The target was an OsmC family protein from Actinomycetes. Its binding site was largely helical, with a hydrophobic patch bordered by lysines and arginines.

Target sequence: MSVESSMRSVHLVRTGPQEYRAENPRGGVIAFGEGQNTDFTPVELLLVALGGCNALTLEALTKRAEPTRFDIAVEGQKRERPGGGTTLDDLVVTIDITFPHDEDGRAMAERVPSAMEKSHQLCTVSQTIESASPVRVVQVRTSQE

Starting minibinder, 74 residues: NNLSSEELFDYIMDLFKEVFGDNYEKYFKEFLRENGFKDEKEFREALKDKDEFDALFDFINFAKSSGGAKRFDF

Co-folded model of the target and the binder:
Amino acid sequence: MSVESSMRSVHLVRTGPQEYRAENPRGGVIAFGEGQNTDFTPVELLLVALGGCNALTLEALTKRAEPTRFDIAVEGQKRERPGGGTTLDDLVVTIDITFPHDEDGRAMAERVPSAMEKSHQLCTVSQTIESASPVRVVQVRTSQE
Amino acid sequence: NNLSSEELFDYIMDLFKEVFGDNYEKYFKEFLRENGFKDEKEFREALKDKDEFDALFDFINFAKSSGGAKRFDF
Repeated sequence: MSVESSMRSVHLVRTGPQEYRAENPRGGVIAFGEGQNTDFTPVELLLVALGGCNALTLEALTKRAEPTRFDIAVEGQKRERPGGGTTLDDLVVTIDITFPHDEDGRAMAERVPSAMEKSHQLCTVSQTIESASPVRVVQVRTSQE
Repeated sequence: NNLSSEELFDYIMDLFKEVFGDNYEKYFKEFLRENGFKDEKEFREALKDKDEFDALFDFINFAKSSGGAKRFDF
């Protein structure tokens, strides 16, 4: 896998006090902040990423049938770390999925427990969290006006 | 209720076409090599004893680690 094909990136721009816009290389845009008004927060975006990753994995593993209902809830408990700061612990993804009453729907419904058990192995977001991937925060340039 | 081995092979090949596009044959050969199959015939034989879920898992795992996949970026 080449560096370009394996790289994932987003760009964030501050649009005001505690308000940001994120863009992906395909032109997608989301906004977030500290939860003012209806803004998502960074913690909530982590939950969305975790839920979305597992939902998309389950969808891929049950592709022979179209669910008629597919709801995902994601929760975590904010806790203080020894030595300061906080983490998000006890992460739980809850999936509520319903399939059509036909042969393919029955087969896919029967697959769900196995697929949920293995989704963690296939989900990059889950694996990144589980592996405690190191993060470097670097400063490239600082200027004044 | 499970797919026959021939139906499973066709399903997997359709996934290769969907995920990798016109260049899918290159990636299918890479898949064979990475999973220890000498050629397509050996893979088809292995599918006779393989659960559809396990075959799909192997495909997704390959696609996620491949630089050419147009899906499964999660």

The binder's fourth helix laid F53, L56, F57 and I60 across the patch around target L61 and L122, while its terminal F74 rested against target C53, L56 and T57. All structures were models, and each gain, loss or retention of binding was computed rather than measured. Every variant was built on the template, meaning the best design so far.

The variant carrying E18→Q and N61→M was predicted to bind worse than the starting template. Binder E18, in the first helix, had formed a salt bridge with target K63, while N61, in the fourth, only grazed target L122. Removing the charge may have been costly, but no reliable pose emerged to show this.

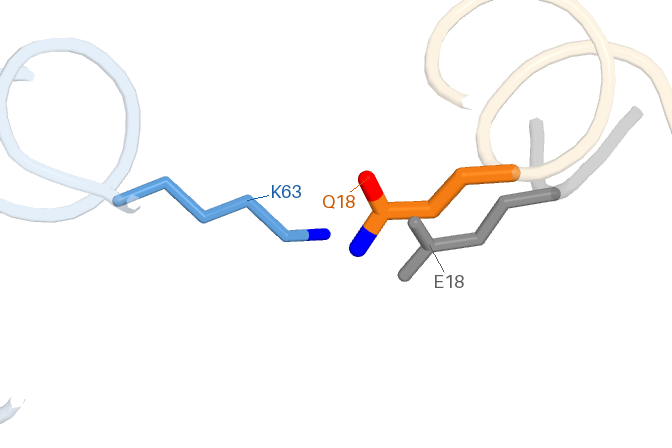
E18→Q near target K63, overlaid on the template's pose, with the old side chain gray, the new one orange and target residues blue. Each close-up shows one of several predicted models, with close polar atoms joined by dashes; the text goes by what most predictions agree on, which may be fewer bonds.

Together, D73→Y and F74→Y were predicted to be neutral, and the template was kept. In the binder's tail, Y73 traded a salt bridge with target R8 for a backbone hydrogen bond, while Y74 retained the packing against target C53, L56 and T57. Salt bridges were both gained and lost elsewhere, so the changes may have offset one another.

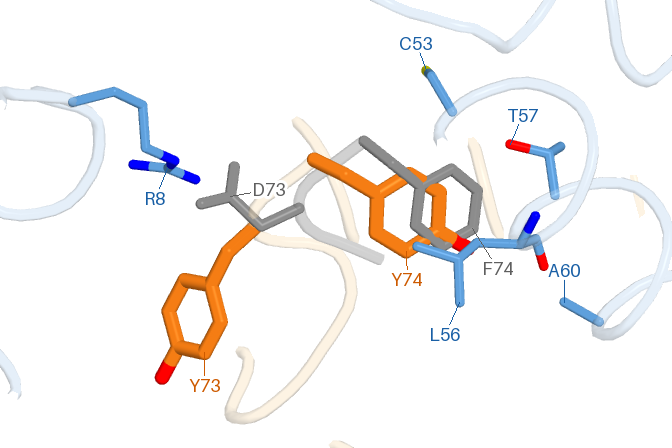
D73→Y and F74→Y beside target R8, C53, L56, T57 and A60.

With L3→E and K64→F, the modelled interface deteriorated. Binder L3 had leaned on target R64, and binder K64 had hydrogen-bonded to target T124 and the backbone of L122. A phenylalanine side chain cannot donate such bonds, a plausible cost, although the variant could not be placed with confidence.

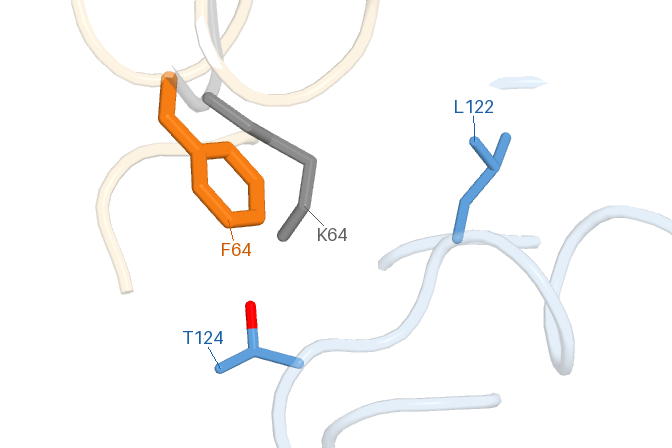
K64→F with target L122 and T124.

Pairing L56→V with S65→N was predicted to be deleterious. On the fourth helix, binder L56 had touched target L61, and S65 had only brushed target M1. Valine favors helices less than leucine does, but without a dependable pose the cause remained unclear.

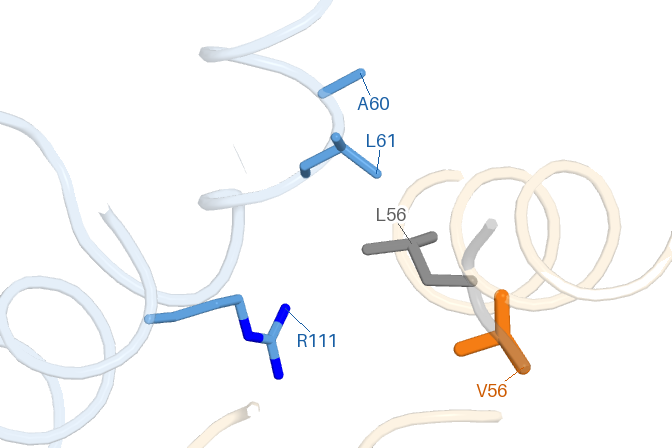
Binder L56→V near target A60, L61 and R111.

The combination of E52→D, F57→Y and F74→L scored below the template. Binder E52 had formed salt bridges with target R64 and R111, F57 had covered target K118, Q121 and L122, and F74 had seated the tail. The shorter aspartate may have reached the arginines poorly, but the pose was uncertain and no mutation could be singled out.

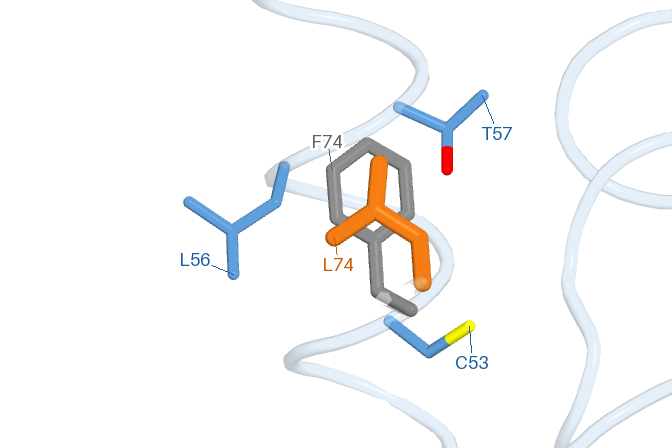
F74→L beside target C53, L56 and T57.

A variant with K64→N and F74→Y was predicted to bind worse. It gave no trustworthy pose. Because Y74 had been tolerated alongside Y73, suspicion fell on the asparagine, which may have been too short to reproduce the lysine's hydrogen bonds to target L122 and T124.

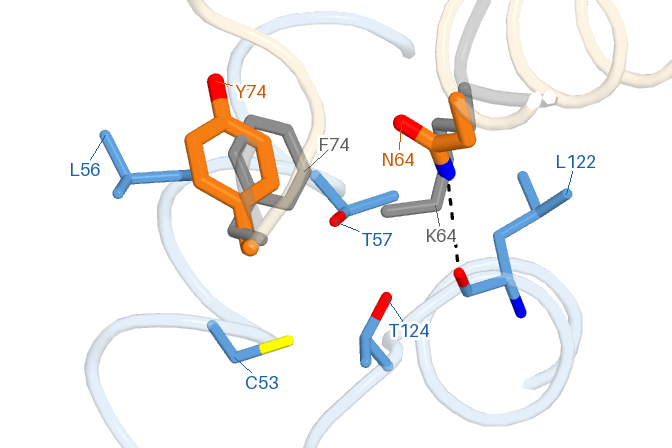
K64→N and F74→Y with target C53, L56, T57, L122 and T124.

With N1→Y and F53→E, the modelled interface improved, and this variant became the template. Binder N1 had touched target E103, whereas Y1 lay against target R64 and A107 and made a backbone hydrogen bond to R64. Binder E53 gave up the phenylalanine's contact with target L61, but formed a salt bridge with K118 and hydrogen bonds to S114 and the backbone of A115. Binder D54 also paired with target K118. An acid plausibly suited this basic edge, though either mutation could have driven the gain.

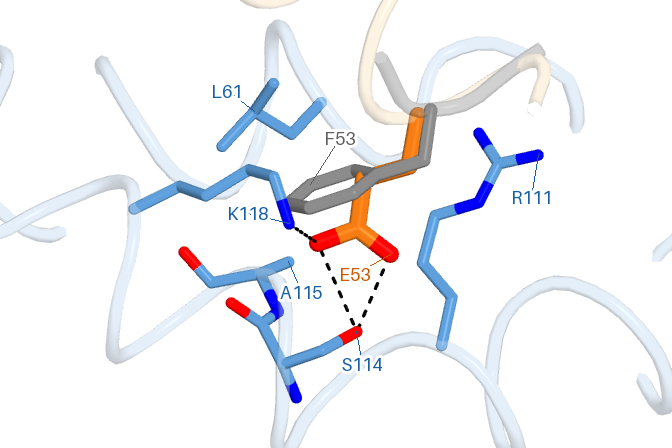
F53→E among target L61, R111, S114, A115 and K118.

Adding L15→Y and F57→Y was predicted to be beneficial, and both were carried forward. Binder Y15 stayed against target K63, and Y57 kept target K118 and L122 while losing Q121. The benefit may have been indirect: binder Y11 now lay against target R64 and hydrogen-bonded to its backbone, and binder R71 no longer sat near the like charge of target K63.

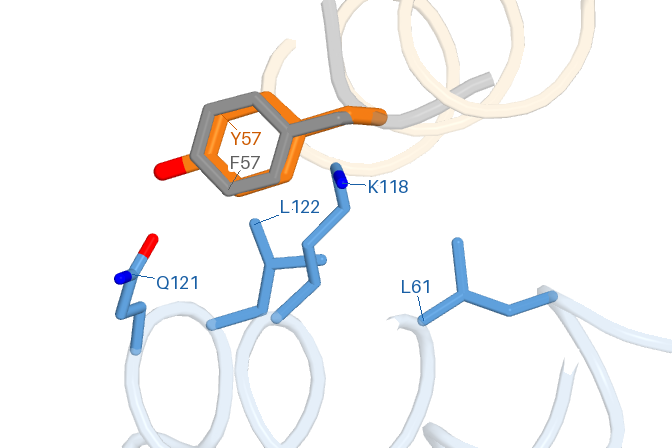
F57→Y with target L61, K118, Q121 and L122.

The L56→D and K64→Y variant scored far below this template. No credible pose was found. Aspartate put a charge where the binder had met hydrophobic target L61, and tyrosine replaced the lysine that bonded to target L122 and T124. Burying an unpaired charge and losing hydrogen bonds were both plausible penalties.

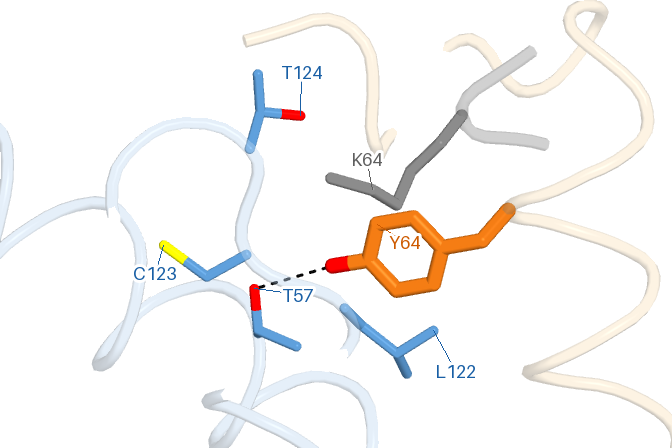
K64→Y near target T57, L122, C123 and T124.

Introducing E53→I with the reversion Y57→F left predicted binding about the same, so the template stood. Binder I53 lost the glutamate's polar bonds but nestled against target R111, A115 and K118, and F57 regained target Q121. Arginine and lysine have long hydrocarbon stems, which may explain why a nonpolar residue could also sit here.

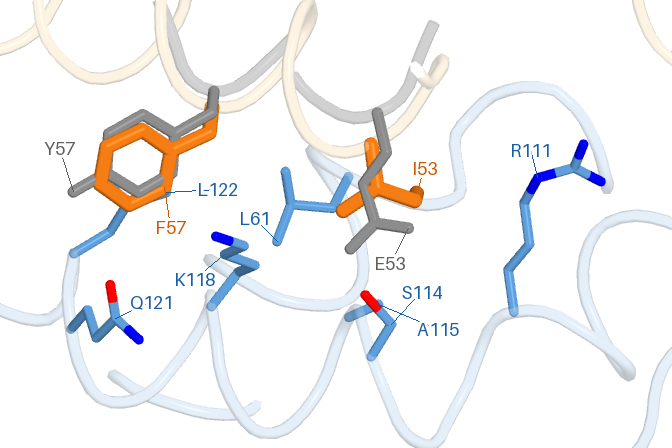
E53→I and Y57→F with target L61, R111, S114, A115, K118, Q121 and L122.

The variant combining E53→V, L56→S and I60→V was predicted to bind far better and became the template. Each mutation shrank a side chain on the fourth helix. Binder V53 gave up the polar bonds and touched target R111 and A115, S56 still met target L61, and V60 kept target L122 while releasing A60 and L61.

Elsewhere, binder Y1 reached target R106, N2 hydrogen-bonded to target R111, and Y15 bonded to the backbone of target A60. Smaller side chains may have let the binder settle more snugly. However, those hydrogen bonds had also appeared in the preceding neutral variant, so the contacts did not fully explain so large a gain.

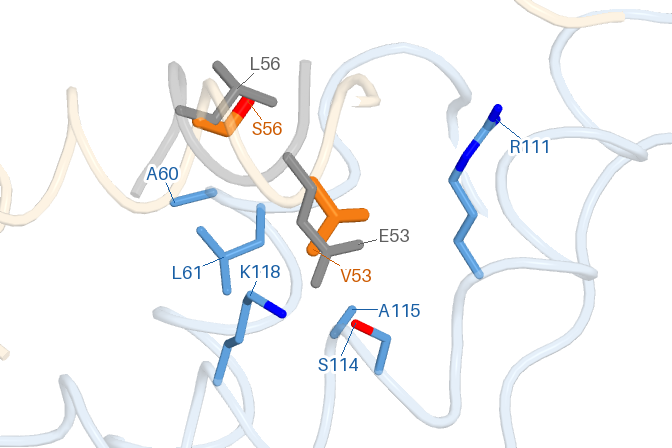
Binder E53→V and L56→S among target A60, L61, R111, S114, A115 and K118.

Together, E52→K and S65→V were predicted to be strongly deleterious. Binder E52 had paired with target R64 and R111, so lysine would be expected to turn attraction into repulsion. That seemed a likelier cause than the change at binder S65, which scarcely reached target M1, although the variant had no reliable pose.

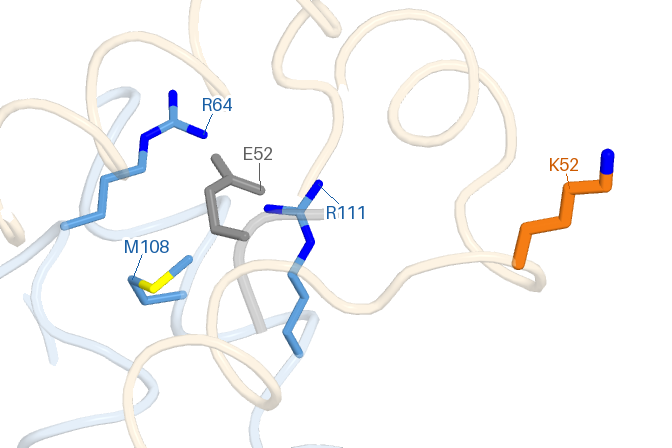
E52→K overlaid on the template's pose, with target R64, M108 and R111.

With D54→L and S56→M, the design scored below the template. Binder L54 still touched target K118 but could not form the aspartate's salt bridge, and M56 met target L61 just as serine had. Binder D51 also lost its salt bridge with target R111, and Y1 left target E103. Poorer charge pairing probably contributed.

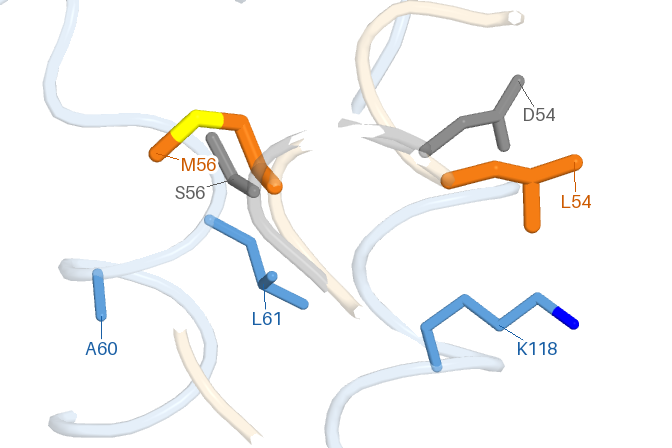
D54→L and S56→M beside target A60, L61 and K118.

The modelled interface deteriorated sharply with Y1→W, Y11→M and F72→V. Binder W1 kept the backbone bond to target R64 but lost A107 and E110. Binder M11 no longer held target R64, and V72 lost steady contact with target A60, which binder F74 now touched. The rings at binder positions 11 and 72 apparently provided contact that their replacements could not.

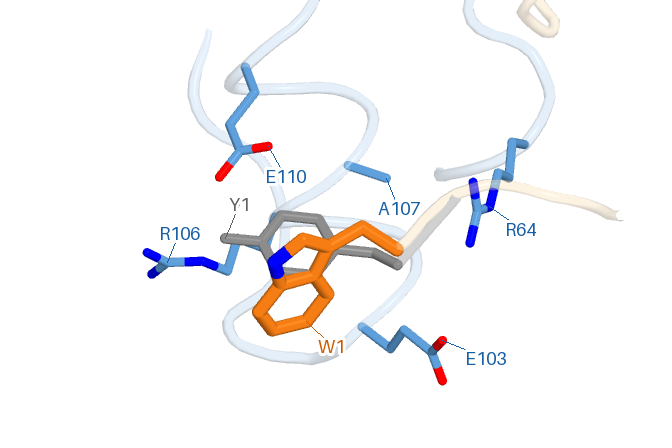
Y1→W with target R64, E103, R106, A107 and E110.

The D51→W and F74→W variant was predicted to bind far worse. Binder W74 kept the tail's contacts and added target A60. In the loop before the fourth helix, W51 still lay against target R111, but its salt bridge was gone, as was the one from binder E52 to that arginine. Lost charge pairing may have outweighed the extra packing.

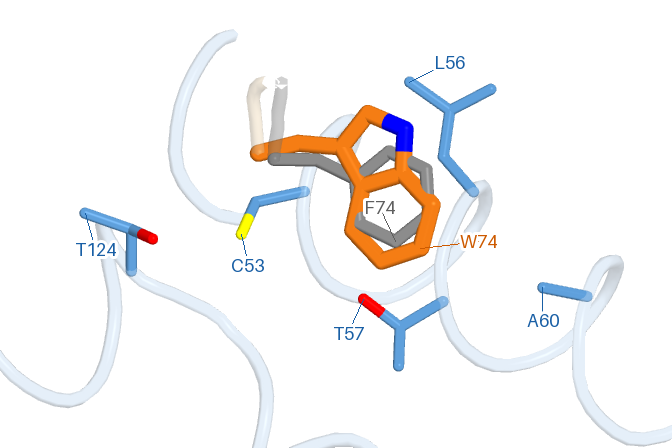
F74→W among target C53, L56, T57, A60 and T124.

Combining S65→I with F74→L was predicted to be neutral, and neither was adopted. Binder I65 made fuller contact with target M1. Binder L74 lost target C53 but kept target L56 and T57 and the backbone bonds to T124, suggesting that a ring was not essential there.

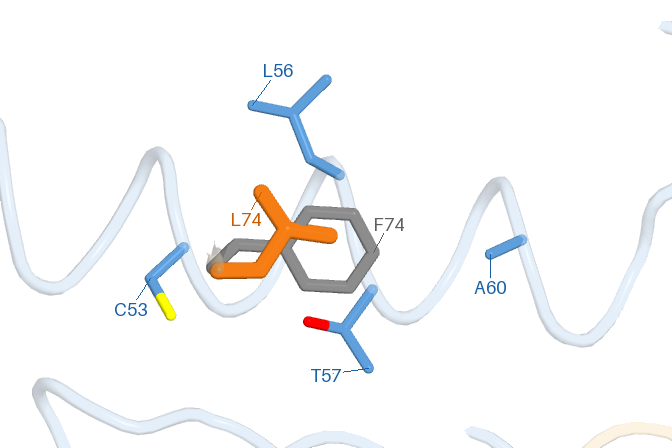
F74→L beside target C53, L56, T57 and A60.

The best design overall carried N1→Y, L15→Y, F53→V, L56→S, F57→Y and I60→V. It had a confidently modelled interface and was predicted to bind far better than the start.

Final sequence: YNLSSEELFDYIMDYFKEVFGDNYEKYFKEFLRENGFKDEKEFREALKDKDEVDASYDFVNFAKSSGGAKRFDF

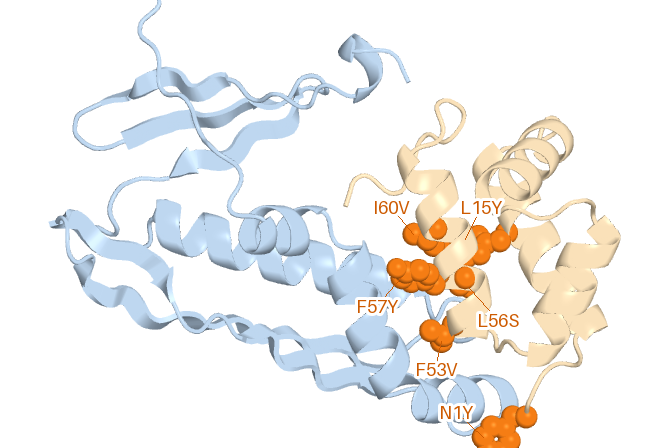
The final complex, with the target pale blue, the binder pale orange and side chains that differ from the start as orange spheres.

The predictions favored a binder that met this target's basic rim with acids, notably D51, E52 and D54 facing target R64, R111 and K118. On the fourth helix, they favored compact side chains at 53, 56 and 60 as a set, an aromatic ring at 57, and lysine at 64 to reach the backbone of target L122. Binder aromatics at 1, 11, 15 and 72 extended the interface around target A60, K63 and R64. Binder position 74 bonded to target T124 through its backbone and accepted tyrosine or leucine in some combinations. The changes to avoid, each inferred from variants with several mutations, were removing or reversing those acidic charges, placing a charge at 56, replacing K64, and stripping the rings from 11 and 72.